User: The target is a Clostridium DUF1659 domain-containing protein: MAISSIKTSSSVLLTYKDGVNSKGEAIYKNQRFSKIKVVAKDEDVYSIAGAMANLLMNDVTEITREDKSKLIEA
The starting binder is a nanobody: QVQLVESGGGLVQAGGSLRLSCAASGYTSDYTVVGWFRQAPGKEREGVAAMDVTDGVELYADSVKGRFTISRDKGKNTVYLQMDSLKPEDTATYYCAARPLGGSARRNYQWGQGTQVTVSS

Co-folded model of the target and the binder:
């Protein structure tokens, strides 16, 4: 009995610095963009996410790809 | 230089639909990413949806996923935003913007003047 996975969705999370708190510590926020084709290469995902960050002029510190997979019995 | 013109905005009741257009004039093969953005009064501009026209990769803000669809008419050099199931929270001025091809060290983003979308309750 073999278990396989099927990638069902992909999204990207932009993490950006949004100021500092009263102790001088950086405050980070996220913006998620969804419905990326699951077969999209990481390079292409990074490129479009970077373009969005540049157009919004956000101080993005991290770009994270999130994938969800359905596990099924083959 | 490429000019971007948004159209298709208007007044619609909640639950209704609108289709926005972003038409590019000038040299058209120079863009890779077209994005839709919106700004409500007193709020910062936010990203709504984007498409890389070279590979077809799309993305959507969580607030609009499942309701909005970006698409492209390759023959008319036009990108559309189909907006279904509209909510009063979608009320904003909508803008399109494009990232030039080959902008490794320089950005030369072009923005339209915007089209107003008003969703009444």
């Amino acid at each position: 009995m073999a278990i396989s996975s099927i990638k069902t969705s992909s999204s990207v999370l932009l993490t950006y610095k949004d100021g500092v708190n009263s102790k001088g510590e950086a405050i980070y926020k996220n913006q998620r963009f969804s419905k990326i084709k699951v077969v999209a290469k990481d390079e292409d995902v990074y490129s479009i996410a970077g373009a969005m960050a540049n157009l919004l002029m956000n101080d993005v510190t991290e770009i994270t790809r999130e994938d969800k997979s359905k596990l099924i019995e083959a | 230089q490429v000019q971007l013109v948004e159209s298709g905005g208007g007044l619609v009741q909640a639950g209704g639909s609108l289709r926005l257009s972003c038409a590019a004039s000038g040299y058209t093969s120079d863009y890779t990413v077209v994005g839709w953005f919106r700004q409500a009064p007193g709020k910062e501009r936010e990203g709504v949806a984007a498409m890389d026209v070279t590979d077809g990769v799309e993305l959507y803000a969580d607030s609009v996923k499942g309701r909005f669809t970006i698409s492209r008419d390759k023959g008319k050099n036009t990108v559309y935003l189909q907006m279904d199931s509209l909510k009063p929270e979608d009320t904003a001025t909508y803008y399109c913007a494009a990232r030039p091809l080959g902008g490794s060290a320089r950005r030369n983003y072009q923005w339209g003047q915007g089209t107003q979308v008003t969703v009444s309750s």
Where do they meet?

Expert: Binder side chains cover a helical target face around Ile48, Ala51, Met52 and Leu55, while the framework meets target residues Arg32 to Lys35. Numbering is sequential along each chain, not by antibody convention. All structures and binding effects here are computed, not measured. Each trial is compared with the reference, the best design so far.

User: Is p.Thr28Leu with p.Gly102Pro an improvement or a regression?

Expert: A predicted regression. Neither CDR1 position 28 nor CDR3 position 102 steadily touches the target before or after, so contacts don't explain it.

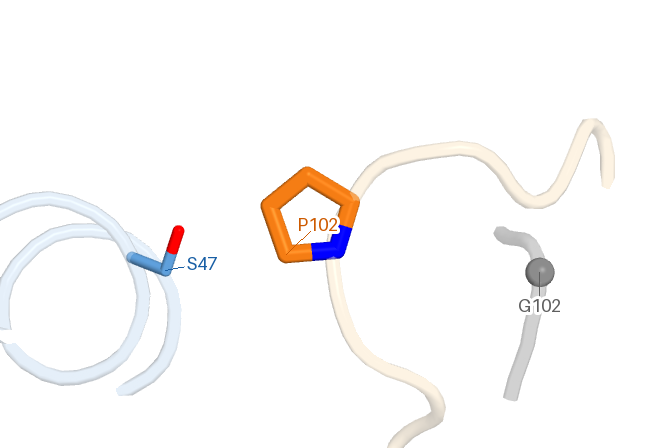
p.Gly102Pro near target Ser47, old binder overlaid on the new pose, with old side chains gray, new orange and target residues blue. Here and below, any dashes link polar atoms that lie close in one sampled model; the description keeps to bonds found in a majority of the models.

User: Does p.Asp55Thr with p.Val57Thr improve on the reference?

Expert: No, it's predicted to be on par. In CDR2, Thr55 replaces a like charge near target Asp44 with packing, and Thr57 keeps valine's contact with target Ile48. Removing that charge brings no net gain in this pairing.

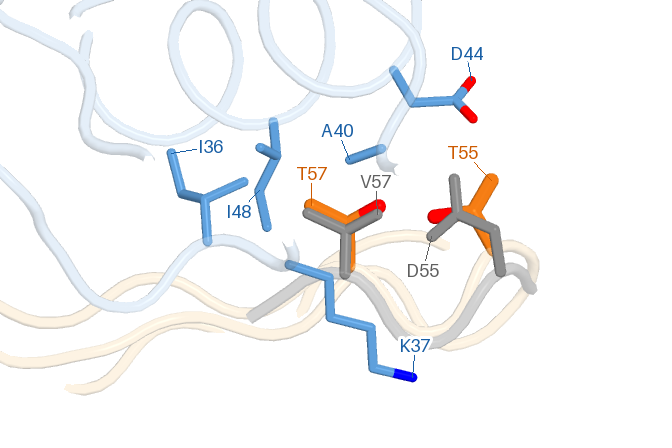
p.Asp55Thr and p.Val57Thr beside target Asp44 and Ile48.

User: Would p.Asp52Asn with p.Tyr109Gly leave binding unaffected?

Expert: No, predicted binding rises, making this the reference. CDR2 position 52 still only grazes target Ile48. CDR3 loses tyrosine's hydrogen bond to target Asn54 and most of its contact with Leu55, but binder Arg99 now lies against both, and Leu101 reaches target Ser47. Removing the ring may let the loop settle, though neither swap is tested alone.

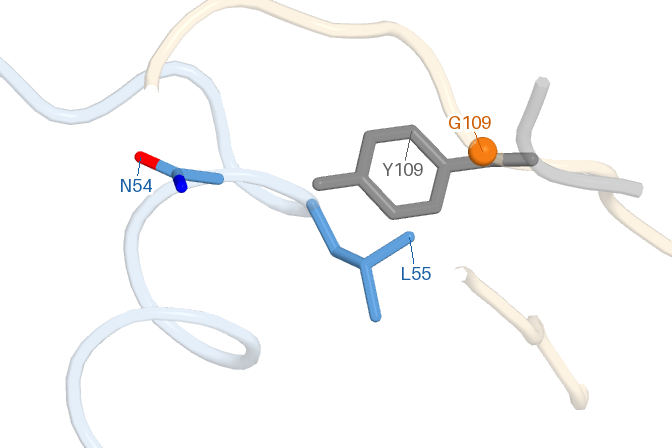
p.Tyr109Gly beside target Asn54 and Leu55.

User: If built, would p.Asn52Val, p.Ala97Ser and p.Gly109Ser together beat the reference?

Expert: Probably not; they'd fall far short, with no reliable pose predicted. Binder Ala97 rests on target Leu55, where a hydroxyl may fit poorly, but the other swaps, at light contacts with target Ile48 and Leu55, could also matter.

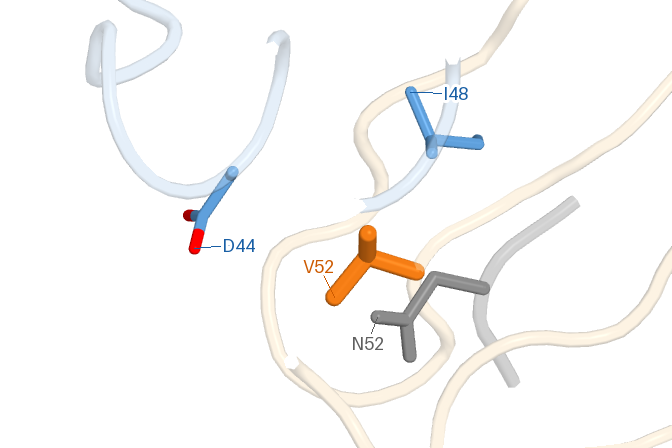
p.Asn52Val near target Asp44 and Ile48.

User: Would p.Ala97Tyr disrupt binding?

Expert: Yes, severely, the prediction says. No dependable pose emerges. Alanine's methyl, at the base of CDR3, sits against target Leu55, probably leaving no room for a ring.

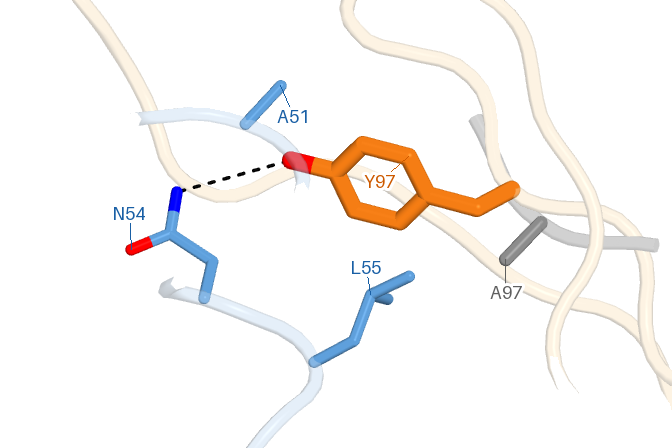
p.Ala97Tyr with target Ala51, Asn54 and Leu55.

User: Is p.Leu59Tyr a gain or a loss?

Expert: A large predicted loss, leaving the pose uncertain. CDR2's Leu59 nestles among target Phe33, Ile48 and Met52, a hydrophobic pocket that may not accept a rigid ring with a polar tip.

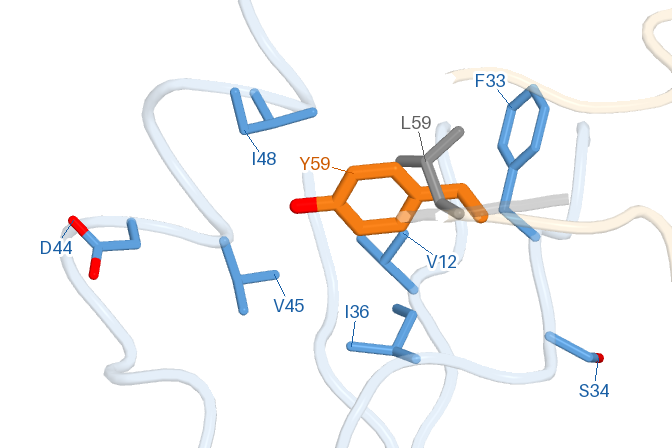
p.Leu59Tyr among target Phe33, Ile36 and Ile48.

User: Are p.Ala97Met, p.Ala98Leu and p.Gly109Thr together an improvement?

Expert: No, a big predicted step backward, without a trustworthy pose. All three enlarge small CDR3 residues that touch or skim target Leu55, so crowding is plausible.

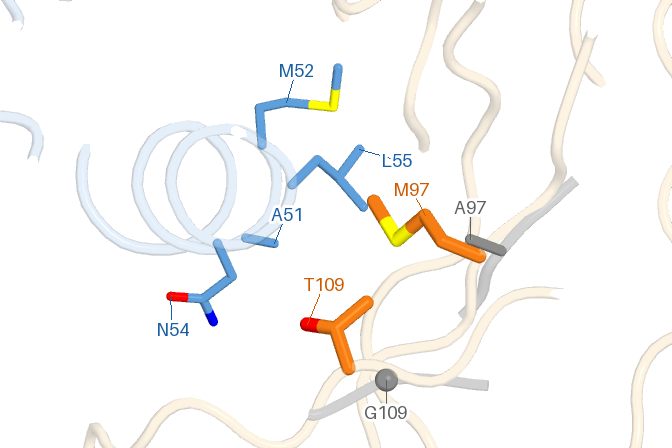
p.Ala97Met and p.Gly109Thr around target Asn54 and Leu55.

User: Is it true that p.Val57Thr with p.Arg99Pro leaves binding unchanged?

Expert: No, predicted binding drops. Thr57 firms up a faint contact with target Ile48, but Pro99 keeps only Leu55 of arginine's target partners, losing Ala51 and Asn54. Binder Arg107 gains target Met57, while Leu101 leaves target Ser47 and Ala105 loses its backbone hydrogen bond to Asn54. Proline may reshape CDR3.

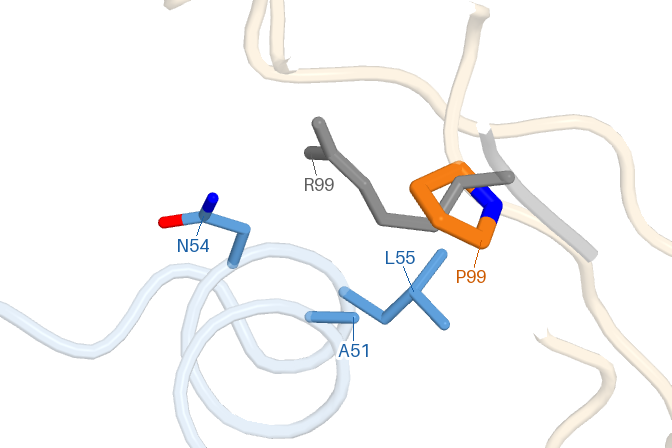
p.Arg99Pro facing target Ala51, Asn54 and Leu55.

User: Would a variant with p.Arg99Phe and p.Asn108Leu beat the reference?

Expert: Probably not; it's predicted to be far weaker. Phe99 covers target Ala51 and Leu55 but misses Asn54, and position 108 loses its slight touch on target Met57. Despite gains elsewhere, binder Ala97 leaves target Leu55 and Ala105 loses its bond to Asn54, suggesting a displaced CDR3.

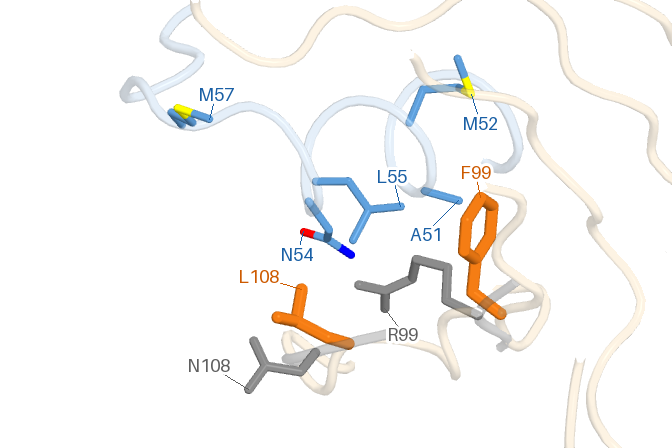
p.Arg99Phe and p.Asn108Leu near target Ala51, Asn54, Leu55 and Met57.

User: Would p.Val33Ile, p.Asp55Ser and p.Gly102Pro together disrupt binding?

Expert: No, they enhance predicted binding and become the reference. CDR1's longer Ile33 reaches target Ile48 as well as Ala51, Ser55 removes the like charge near target Asp44, and Pro102 brushes target Ser47. Binder Leu59 adds target Ile36, though the Leu101 and Ala105 contacts go. Better hydrophobic packing may help, but no swap can be credited individually.

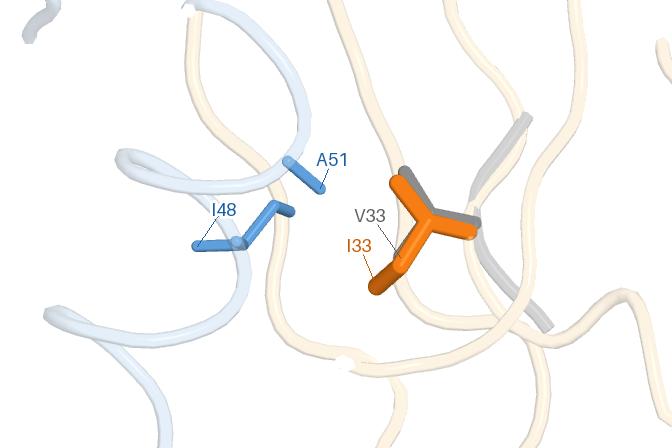
p.Val33Ile beside target Ile48 and Ala51.

User: Is p.Leu59Lys an improvement or a regression?

Expert: A large predicted regression, with no convincing pose. Lysine would probably bury a charge where leucine meets target Phe33, Ile36, Ile48 and Met52.

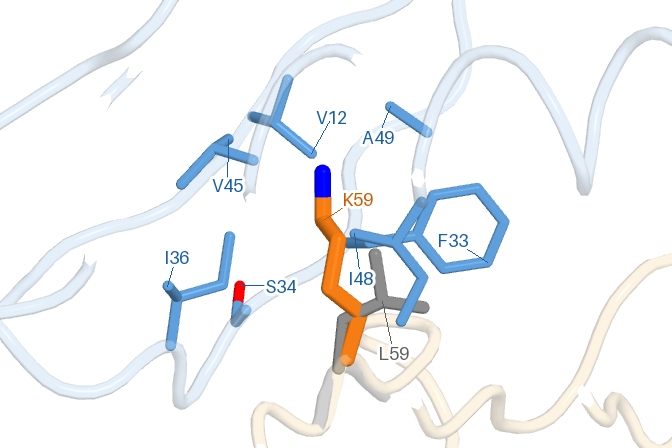
p.Leu59Lys overlaid on the earlier design's pose, near target Phe33, Ile36 and Ile48.

User: Does p.Leu59Met improve on the reference?

Expert: Yes, a predicted improvement, and it's carried forward. Methionine keeps leucine's target partners, and binder Ser55 gains a backbone hydrogen bond to target Lys37. A flexible, nonpolar chain may fit this pocket better than branched leucine, without tyrosine's bulk or lysine's charge.

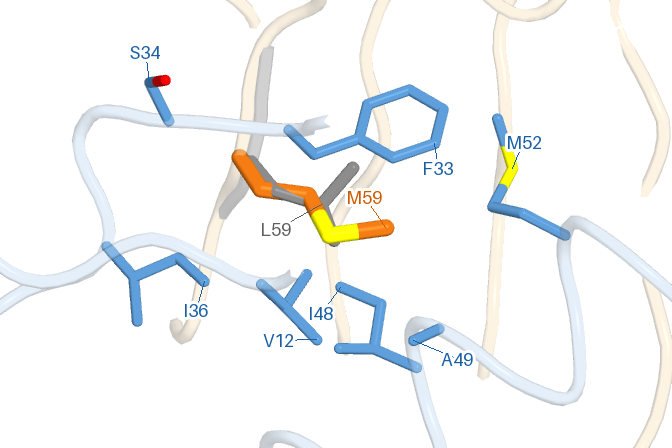
p.Leu59Met among target Phe33, Ile36, Ile48 and Met52.

User: Would p.Ser55Ala, p.Ala97Val and p.Leu101Phe together leave binding unaffected?

Expert: No, predicted binding drops sharply. Ala55 trades the bond to target Lys37 for contact with Asp44, Val97 still meets target Leu55, and Phe101 has no steady partner. Binder Val57 loses target Ile48, and Arg99 loses Asn54. Crowding at 97 would fit earlier trials, but isn't isolated here.

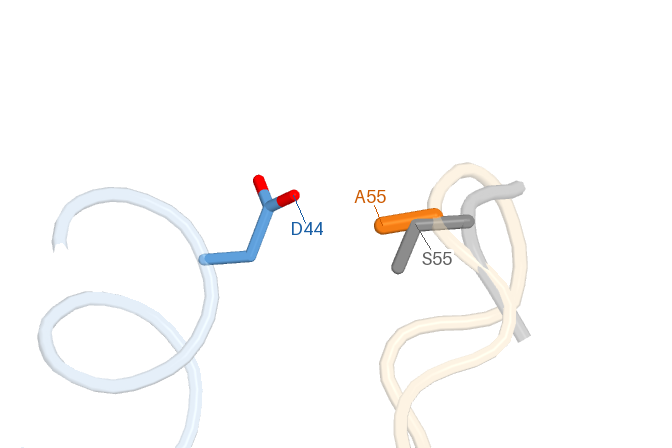
p.Ser55Ala beside target Asp44.

User: If built, would p.Ser55Ile beat the reference?

Expert: Probably not; they're predicted to be even. Isoleucine gives up the backbone bond to target Lys37 and leans on Asp44, so that bond appears replaceable.

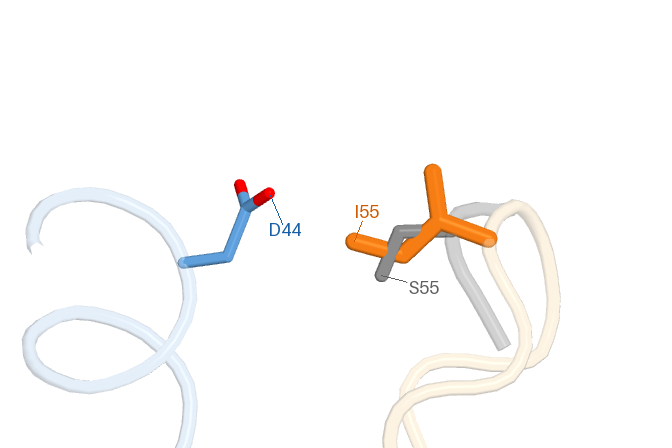
p.Ser55Ile beside target Asp44.

User: Would p.Gly35Arg with p.Val57Pro disrupt binding?

Expert: Yes, heavily, in the prediction. Where CDR1's glycine skims target Met52, arginine contacts Ala51, Met52 and Leu55 and hydrogen-bonds to Ala51's backbone. But binder Phe37 and Ala50 lose target Met52, and Ser55 loses Lys37. Pro57 keeps target Asp44 while losing Ala40 and Ile48. The new contacts may come at the expense of established packing.

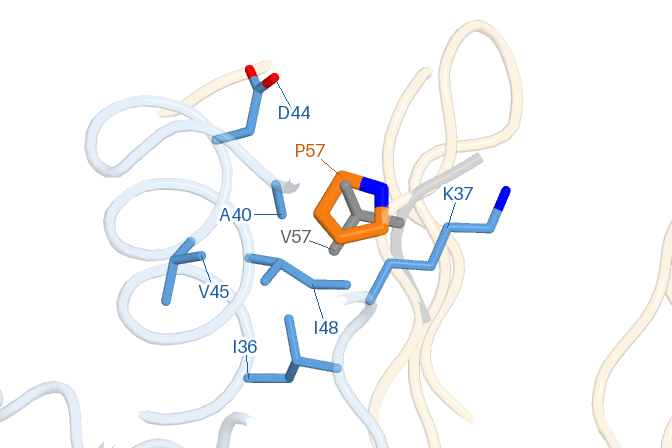
p.Val57Pro near target Ala40, Asp44 and Ile48.

User: Is p.Arg99Tyr a step forward or back?

Expert: Neither; it's predicted to perform on par. Tyrosine keeps target Ala51, Asn54 and Leu55 and hydrogen-bonds to Asn54, while contacts elsewhere come and go. Unlike phenylalanine or proline, it shares arginine's long reach and polar tip, which may suit this spot.

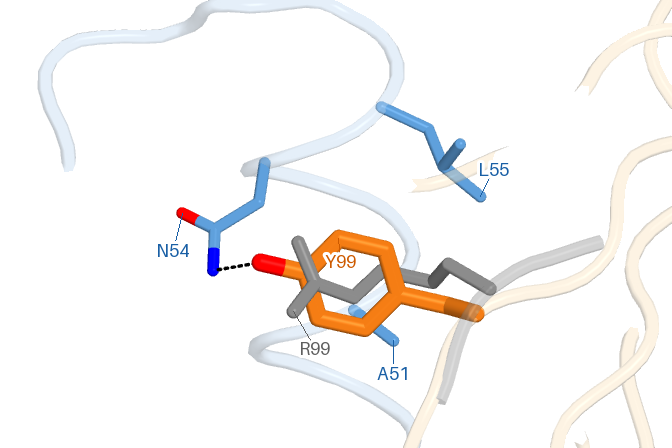
p.Arg99Tyr facing target Ala51, Asn54 and Leu55.

User: Do p.Val53Leu, p.Val57Thr and p.Pro100Lys together improve binding?

Expert: No, the prediction is level. Binder positions 53 and 100 stay without steady contacts. Thr57 keeps target Ile48, drops Ala40 and hydrogen-bonds to Asp44, as do binder Asn52 and Ser55. Losing the bond to target Lys37 and some packing on Ile48 and Met52 may offset this.

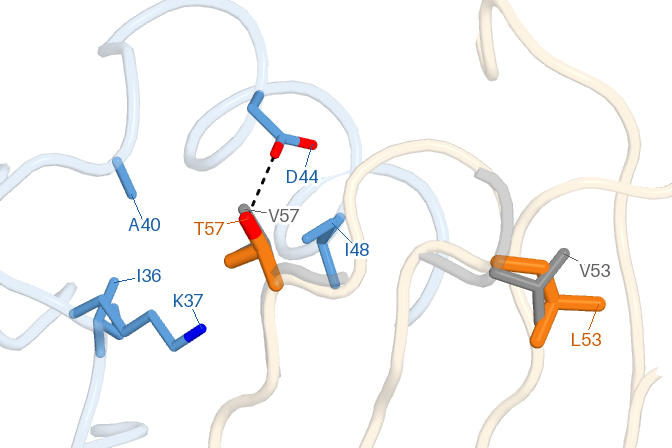
p.Val57Thr and p.Val53Leu, with target Lys37, Asp44 and Ile48.

User: Would p.Asn52Trp, p.Ser55Tyr and p.Val57Leu together leave binding unaffected?

Expert: Yes, predicted binding is essentially unchanged. Trp52 reaches target Asp44 and Ser47. Tyr55 replaces the backbone bond to target Lys37 with packing and hydrogen-bonds to Asp44. Leu57 keeps target Asp44 and Ile48, exchanging Ala40 for Lys37, while binder Arg99 loses target Asn54. This edge seems to accept bulk without rewarding it.

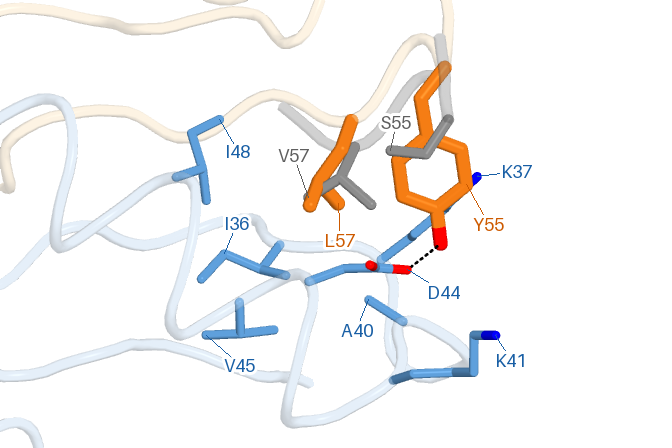
p.Val57Leu and p.Ser55Tyr near target Lys37, Asp44 and Ile48.

User: Would a variant with p.Ser55Trp, p.Val57Gln and p.Gly109Ala beat the reference?

Expert: Probably not; it's predicted to fall far short. Trp55 merely grazes target Lys37, losing the hydrogen bond. Gln57 keeps target Ile48 but exchanges Ala40 and Asp44 for Ile36. Ala109, like glycine, skims target Leu55, and binder Arg45 loses target Leu56. These changes don't single out a cause.

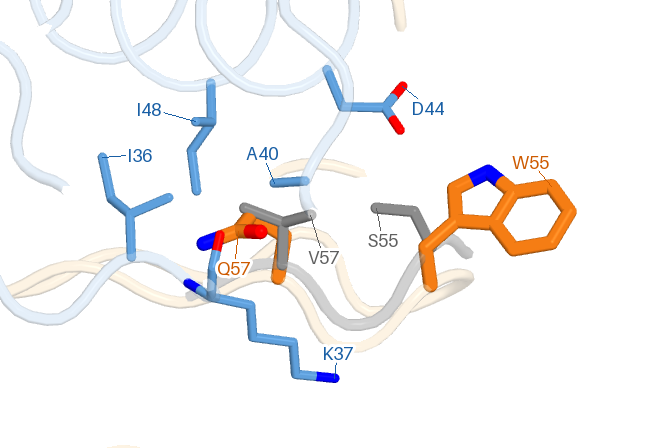
p.Val57Gln and p.Ser55Trp near target Ile36, Lys37 and Ile48.

User: Which design is best overall?

Expert: The one carrying p.Val33Ile, p.Asp52Asn, p.Asp55Ser, p.Leu59Met, p.Gly102Pro and p.Tyr109Gly. It has a confidently modelled interface and is predicted to bind far better than the start: QVQLVESGGGLVQAGGSLRLSCAASGYTSDYTIVGWFRQAPGKEREGVAAMNVTSGVEMYADSVKGRFTISRDKGKNTVYLQMDSLKPEDTATYYCAARPLPGSARRNGQWGQGTQVTVSS

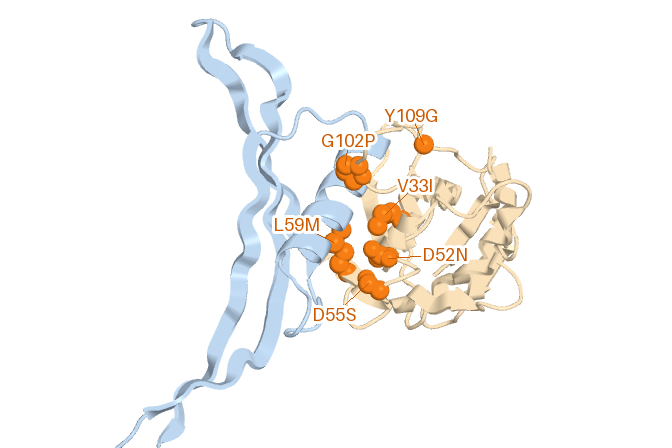
The final complex, target pale blue and binder pale orange, with changed side chains as orange spheres.

User: What does this target want from a binder?

Expert: The predictions favor close nonpolar packing. Binder position 59 does best with methionine, against target Phe33, Ile36, Ile48 and Met52. Binder Ile33, Phe37, Ala50, Val57 and Trp111 cover the helical face, with small Ala97 against target Leu55 and a long, polar-tipped arginine or tyrosine at 99 reaching target Asn54.

The binder's framework supplies polar anchors, never swapped here: Tyr60 pairs backbones with target Ser34, and Asp62 forms a salt bridge with target Arg32. Binder position 55, near target Asp44, accepts several uncharged residues.

The predictions argue against lysine or tyrosine at binder position 59 and bulk at 97. Enlarging binder Gly35 or Gly109, or putting proline at 57 or 99, also looks risky, though those swaps appear only in combinations.